A helical minibinder against a DUF934 protein

The starting design was a 70-residue minibinder that laid two helices against its target, a DUF934 domain-containing protein from Nevskiaceae. The target sequence may represent just one domain.

Target: MRTLIRNGRIETDDYVWLSDDAELPANGKFIVSLTRWQQQRESLAMDALCVGVNVPNTVDISTVIDDLRGQPLIALSFPSFADGRAYSQARLLRDRHQYTGEIRATGNAVVLDQLAMLQCCGFTSFALRDDQNPLHCLDALRPIDLAYQPVDTHASLVSTLRRAAAA

Starting design: MLSKEEREERKRENEGSLEGLKFFKEWVKKKGLEKNRQSAKNILKRMLKEIPDLSALTKEDLEFIKEVLR

Folding the sequences together gives this model.
């Protein structure tokens, strides 16, 4: 299980990743594939369940936004360092679709040097690769200063929220 | 010779690589190259090892890469 950084803290992941073959639990927090979410949405949308959706980086967010908009977590994938399609997905979710939930970075490129770029694109949680030092990664995400919040532009607000989340 | 499926996957990987470079350039411009040069070099070196077709990069992209690695 990967170490999670969420909102500027090292945390145990409270979402269980549910394989497509697994039976639906009666309650809890789960991450399911986009395909399973689309196929079983009514059953997965029960009040006792809290469902995040794992979206492949090949998916055009605009085609599935109605499936995603209401969900508390969207997991996006970086399978390699060069493949930046998930940066575009996160940016589109935040800027065009005004998604306010948790956007989680996953995959082989979730390492120390990438974290600042991920944060700038709207990611708010980070499933670190197993070989990463969580304390060094947390330091890379620390805010500079939250008490001094310049206001009122979208870019300024996003910067302020990132600093608050990293604290 | 690549199969049809392999050619389509390589094409998609090249598109992903161009997106990755686009966001890297944007990040460097926003944060400043001189303040972040070692991190920028580390990021770029990892990306370049994985770009399947460097000939897809523009002259502007190559000049930017050269400046970061300087």

Nothing was measured in a lab: the structures were predicted, and each swap's effect was judged from the computed interface.

Residues numbered 80 and above are the target's, and lower numbers are the binder's unless stated. On the first helix, R12 and G16 made backbone hydrogen bonds to R85 and G84, and E19 hydrogen-bonded to S88. F23 lay against Y87, S88, R91 and C121, E26 formed a salt bridge with R91, and F24 and W27 covered M117. On the second helix, N42, I43 and R46 gathered around D113, while M47 and E50 met the target loop running from S80 to A82. Each round began from the best design so far, the parent.

1. R46Y was predicted to impair binding. Tyrosine still rested against F81 and D113, but it could not keep arginine's salt bridge to the aspartate. Nearby, N42 lost its hydrogen bond to D113, I43 left Q114 and M47 left A82. Bulk alone seemed a poor substitute for positive charge here, and the parent stayed.

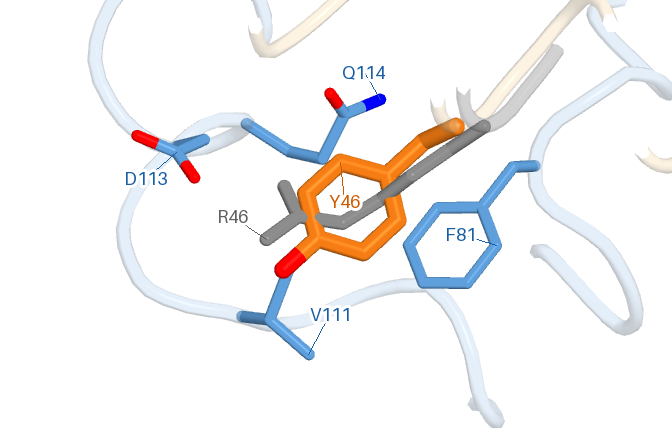
R46Y, with the old side chain in gray, the new one in orange and the target's F81, V111, D113 and Q114 in blue. Only one of the repeated predictions is pictured each time, with dashes for its possible hydrogen bonds; the text counts only contacts that most of the models share.

2. N14F was predicted to improve binding. Neither asparagine nor phenylalanine made a steady contact with the target from this spot on the first helix, so the contacts did not explain the gain. Phenylalanine generally suits a helix better, which may have helped. This design became the parent.

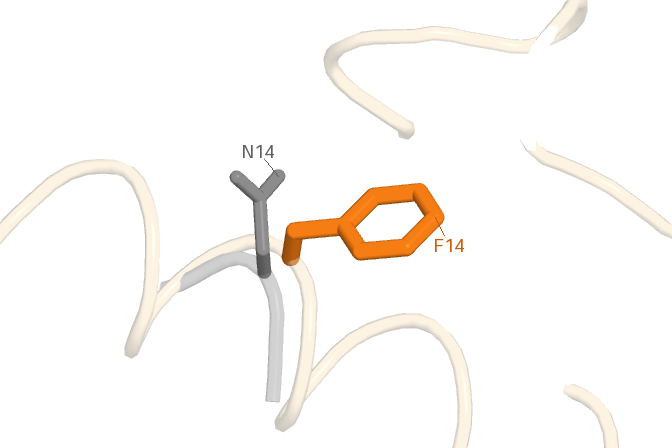
N14F, with no target residue near enough to be drawn.

3. Together, R12W and K30M impaired predicted binding. Both had only grazed the target from the first helix. Now W12 lay against the target's T58 and hydrogen-bonded to R85 through the backbone, and M30 settled against C120, while W27 lost A116. Added hydrophobic contact was evidently not enough. Neither swap could be blamed separately, and neither was kept.

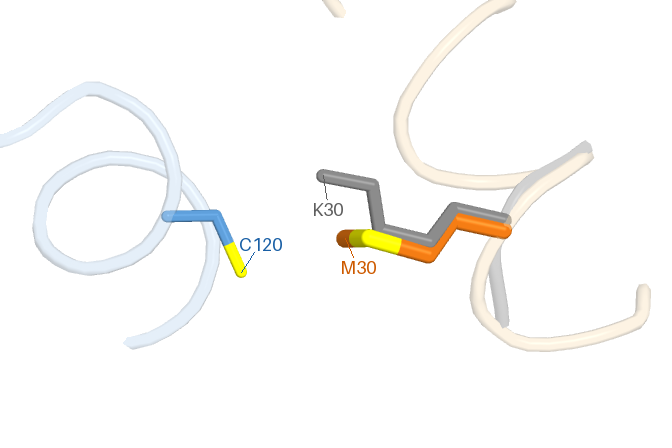
K30M near the target's C120, with the old binder overlaid on the new pose.

4. With S17G, predicted binding was severely impaired. Serine had only brushed A82, whereas glycine made a backbone hydrogen bond to it. E50 also gained contact with A82 as M47 lost it. These changes hardly accounted for so large a drop. Glycine's flexibility may have destabilized the first helix, and the parent was retained.

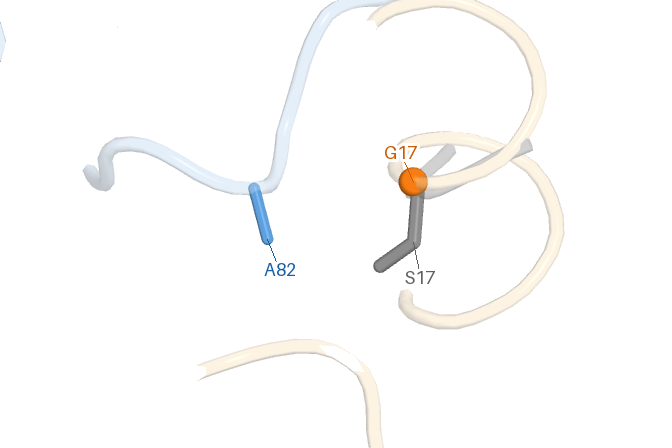
S17G beside the target's A82.

5. The pair F24E and R46I was predicted to impair binding greatly. E24 still touched M117, and added C120 and a salt bridge to R142. I46 kept F81 but gave up the salt bridge to D113. The binder shifted, bringing E9 to R85 and E13 close to the like-charged D83, while G16 and E19 lost their hydrogen bonds. Putting a charge on a greasy patch and removing one beside D113 could each have hurt. Both swaps were dropped.

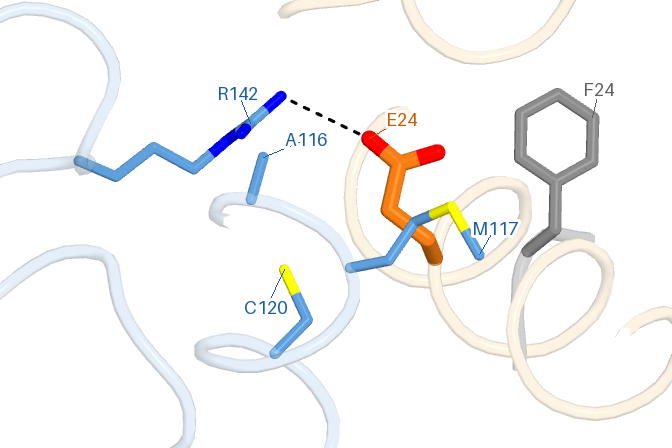
F24E among the target's A116, M117, C120 and R142, with the old binder overlaid on the new pose.

6. G16P sharply impaired predicted binding. Glycine's backbone had hydrogen-bonded to that of G84, and with proline the binder could not be placed reliably at all. Proline lacks an amide hydrogen, bends helices and adds a ring where the two chains came very close. Any of these might have been responsible, and G16 stayed.

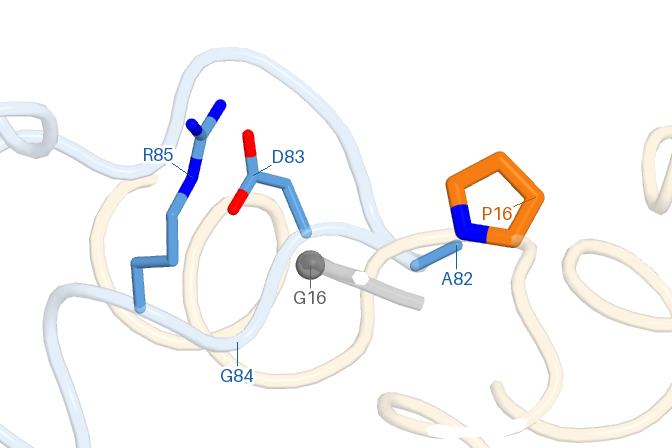
G16P near the target's A82, D83, G84 and R85, with the variant overlaid on the earlier pose.

7. Combining R46Q with E50M was predicted to impair binding heavily. In the parent, R46 paired with D113, and E50 hydrogen-bonded to the backbone of F81 and A82. The variant had no dependable pose, so its contacts could not be read. Removing both charged anchors from the second helix was a plausible cause, though their shares were unknown. The parent stood.

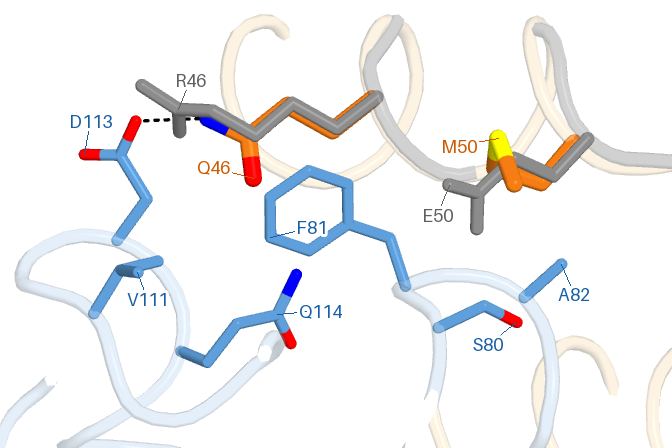
R46Q and E50M with the target's S80, F81, A82, V111, D113 and Q114.

8. S17L with F23Y improved predicted binding. L17 made a backbone hydrogen bond to A82, which serine had only skimmed, and Y23 kept phenylalanine's contacts with Y87, S88, R91 and C121. Elsewhere, S39 gained a hydrogen bond to D113, and E50 bonded to S80 and pressed against A82. Leucine favors helices, and tyrosine's hydroxyl could suit a partly polar site, but the credit could not be divided. Both swaps joined N14F in the new parent.

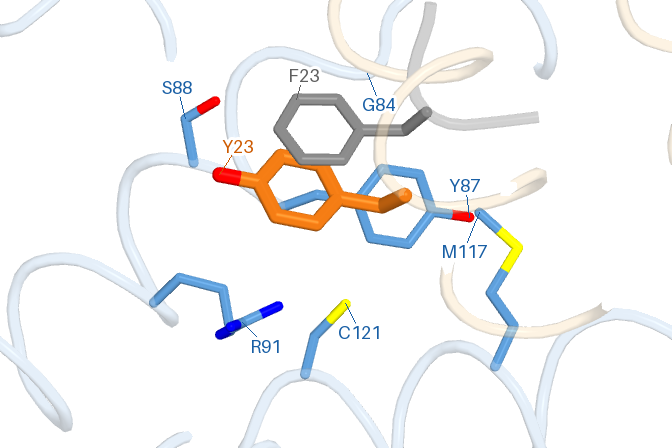
F23Y among the target's G84, Y87, S88, R91, M117 and C121.

9. L17G was predicted to impair binding substantially. The backbone hydrogen bond to A82 survived, but S39 lost its bond to D113, I51 left A82, and R46 came near the like-charged R129. Since glycine and leucine both made the A82 bond, that bond could not explain their difference. As in round 4, a less stable helix was a reasonable inference, and L17 remained.

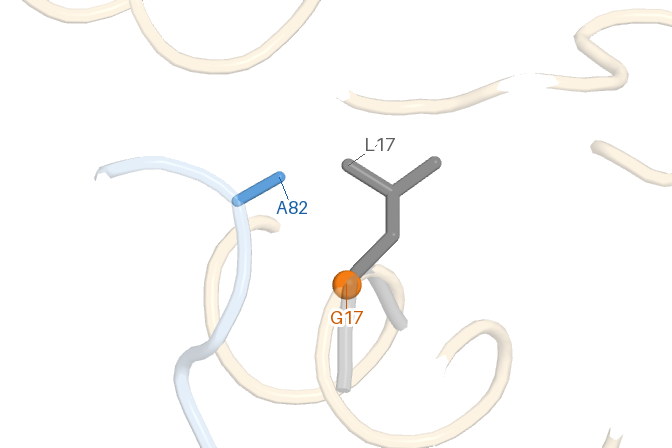
L17G next to the target's A82.

10. S39A left predicted binding essentially unchanged. Serine on the second helix had hydrogen-bonded to D113, and alanine scarcely reached it. That bond therefore looked dispensable, perhaps because N42 and R46 already engaged the same aspartate. With nothing gained, the parent kept its serine.

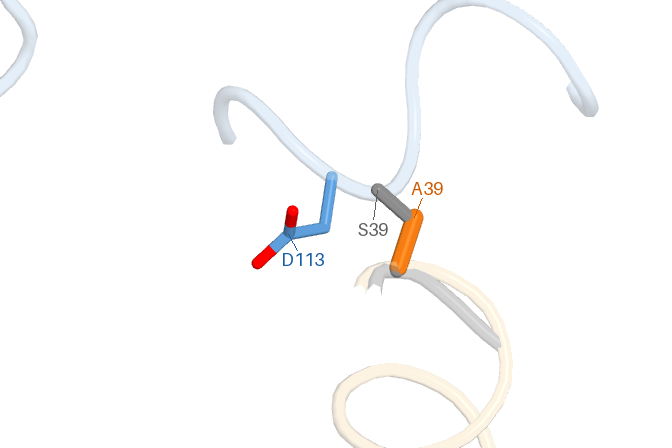
S39A beside the target's D113.

11. When L17G and S39A were made together, predicted binding was greatly impaired. G17 held the backbone bond to A82, but A39 made no steady contact and N42 also lost its bond to D113. R46 touched V111 and approached R129. The preceding single swaps pointed to glycine as the main cause, and the pair was discarded.

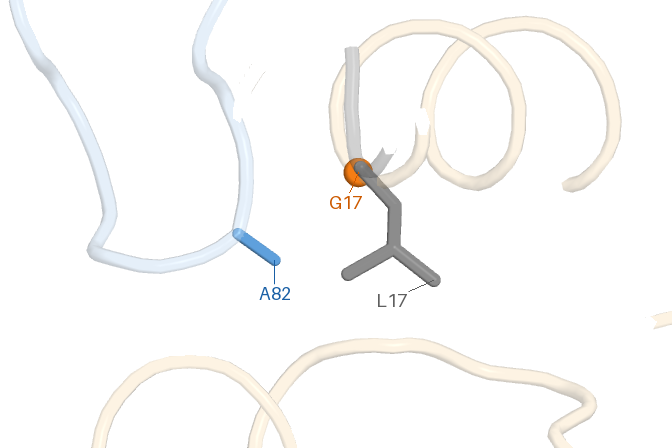
L17G with the target's A82.

12. L17G paired with M47F was predicted to impair binding severely. G17 still bonded to A82, and phenylalanine lay against that residue as methionine had, while E50 lost its hydrogen bond to S80. Glycine alone had already caused a large drop, so this showed only that M47F did not rescue it. The parent was unchanged.

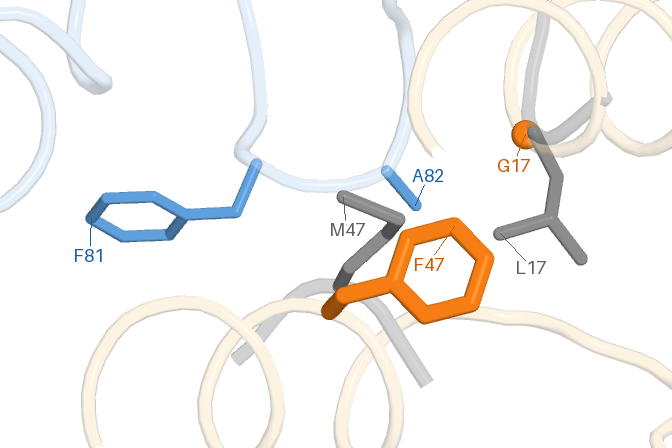
M47F and L17G near the target's F81 and A82.

13. E50Q brought a large impairment in predicted binding. Glutamine preserved the contacts with S80 and F81 and the hydrogen bonds to the backbone of F81 and A82. It lost the bond to S80 and the packing against A82. Since the side chains are nearly the same size, charge probably mattered: a carboxylate accepts hydrogen bonds from a loop like this more strongly than a neutral amide does. E50 was retained.

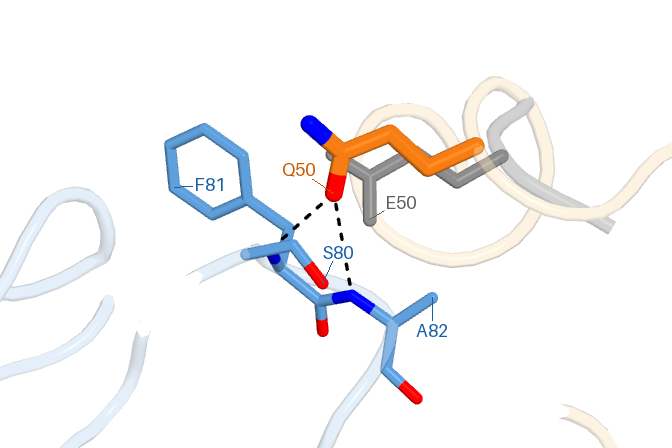
E50Q against the target's S80, F81 and A82.

14. L17G plus L44A was predicted to impair binding drastically. L17 had bonded to A82, and L44 had no steady target contact, but the variant could not be docked with confidence. Trimming L44 may have weakened the binder's own fold on top of the glycine's effect, although that swap was never isolated. Neither was carried forward.

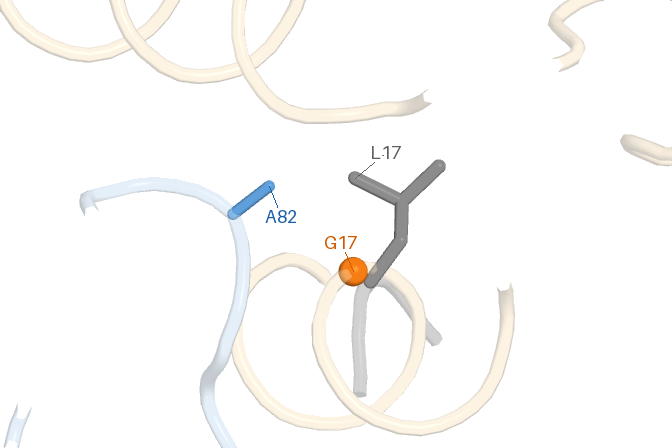
L17G near the target's A82, with the variant overlaid on the earlier pose.

15. Predicted binding was strongly impaired by E19A with M47K. E19 had rested on G84 and R85 and hydrogen-bonded to S88, which alanine hardly reached. K47 lay against M117, whereas methionine had met A82. The binder moved, G16 and L17 lost their backbone bonds, and W27 left A116. As in round 5, E9 paired with R85 and E13 approached D83. Either the lost polar anchor or the new charge in a nonpolar spot could have displaced it, and the parent stayed.

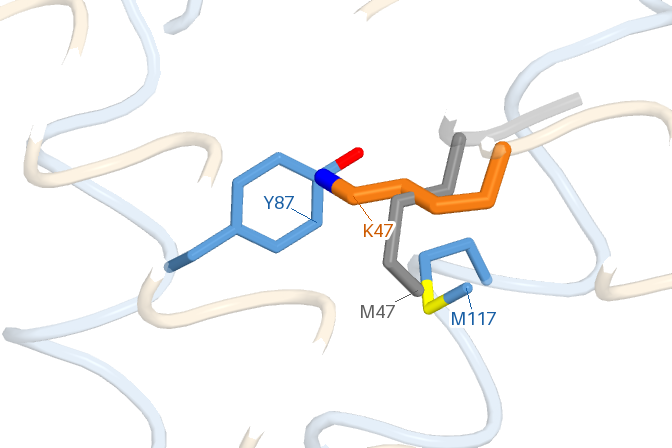
M47K near the target's Y87 and M117, with the old binder overlaid on the new pose.

16. L54P was predicted to impair binding. Neither residue steadily touched the target from this loop after the second helix. Even so, E50 lost its bond to S80, and both E50 and I51 lost their packing against A82. Proline may have reshaped the loop that supported them, so the effect appeared indirect. Leucine was kept.

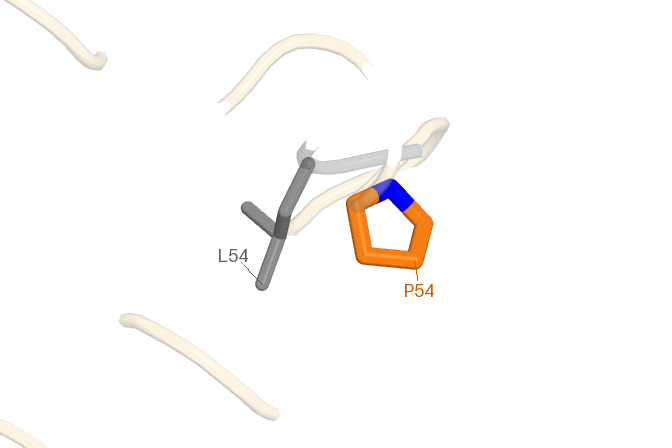
L54P, with no target residue within drawing range.

17. Y23I impaired predicted binding. Isoleucine kept Y87 and picked up M117, but lost tyrosine's contacts with S88, R91 and C121. S39 also lost its bond to D113, and E50 its packing against A82. A short, branched side chain apparently could not span the surface that either aromatic ring had covered, and Y23 stayed.

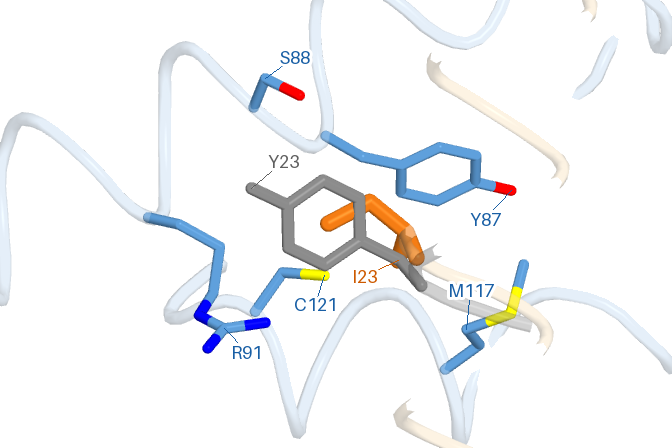
Y23I among the target's Y87, S88, R91, M117 and C121.

18. E19P together with R46M was predicted to impair binding greatly. E19 had held G84, R85 and S88, and R46 had held F81 and D113, but neither replacement made a steady contact. The pose shifted, S39 and N42 lost their bonds to D113, and I43 left Q114. Each helix had lost an anchor, and proline probably distorted the first, so no single cause could be assigned. Both swaps were set aside.

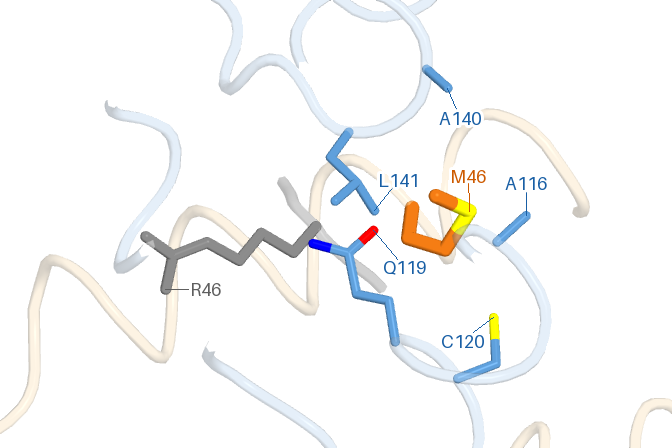
R46M with the target's A116, Q119, C120, A140 and L141, with the old binder overlaid on the new pose.

The best design overall came from round 8 and carried N14F, S17L and F23Y. It was predicted to bind better than the starting design, with a confidently modelled interface.

Final design: MLSKEEREERKREFEGLLEGLKYFKEWVKKKGLEKNRQSAKNILKRMLKEIPDLSALTKEDLEFIKEVLR

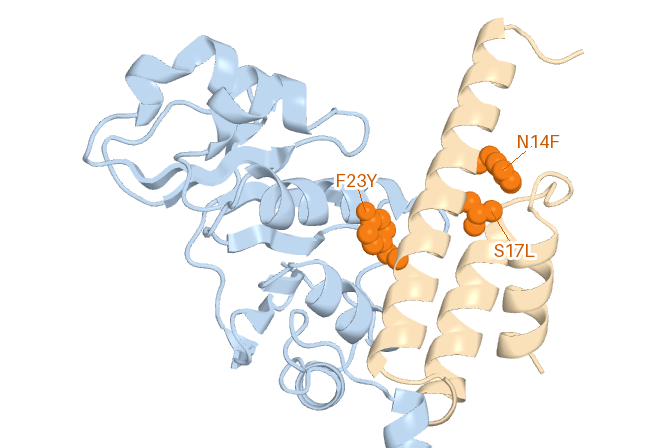
The final complex, with the target in pale blue, the binder in pale orange and the side chains changed by N14F, S17L and F23Y as orange spheres.

For this target, the predictions favored a first helix lying close along A82 to S88, with glycine at binder position 16 and a helix-friendly residue such as leucine at 17. They favored an aromatic ring at 23, spanning Y87, S88, R91 and C121. The best design also kept hydrophobic F24, W27 and I43 over M117, M47 against A82, and glutamates at 19 and 26 for S88 and R91, though these were changed only in combination or not at all.

On the second helix, the predictions favored arginine at 46 facing D113 and glutamate at 50 facing the S80 to A82 loop, while the hydrogen bond from S39 appeared optional. Away from the target, they preferred phenylalanine at 14 and leucine at 54. They argued against glycine at 17, proline at 16 or 54, a branched side chain in place of the ring at 23, and removing the charge at 46 or 50.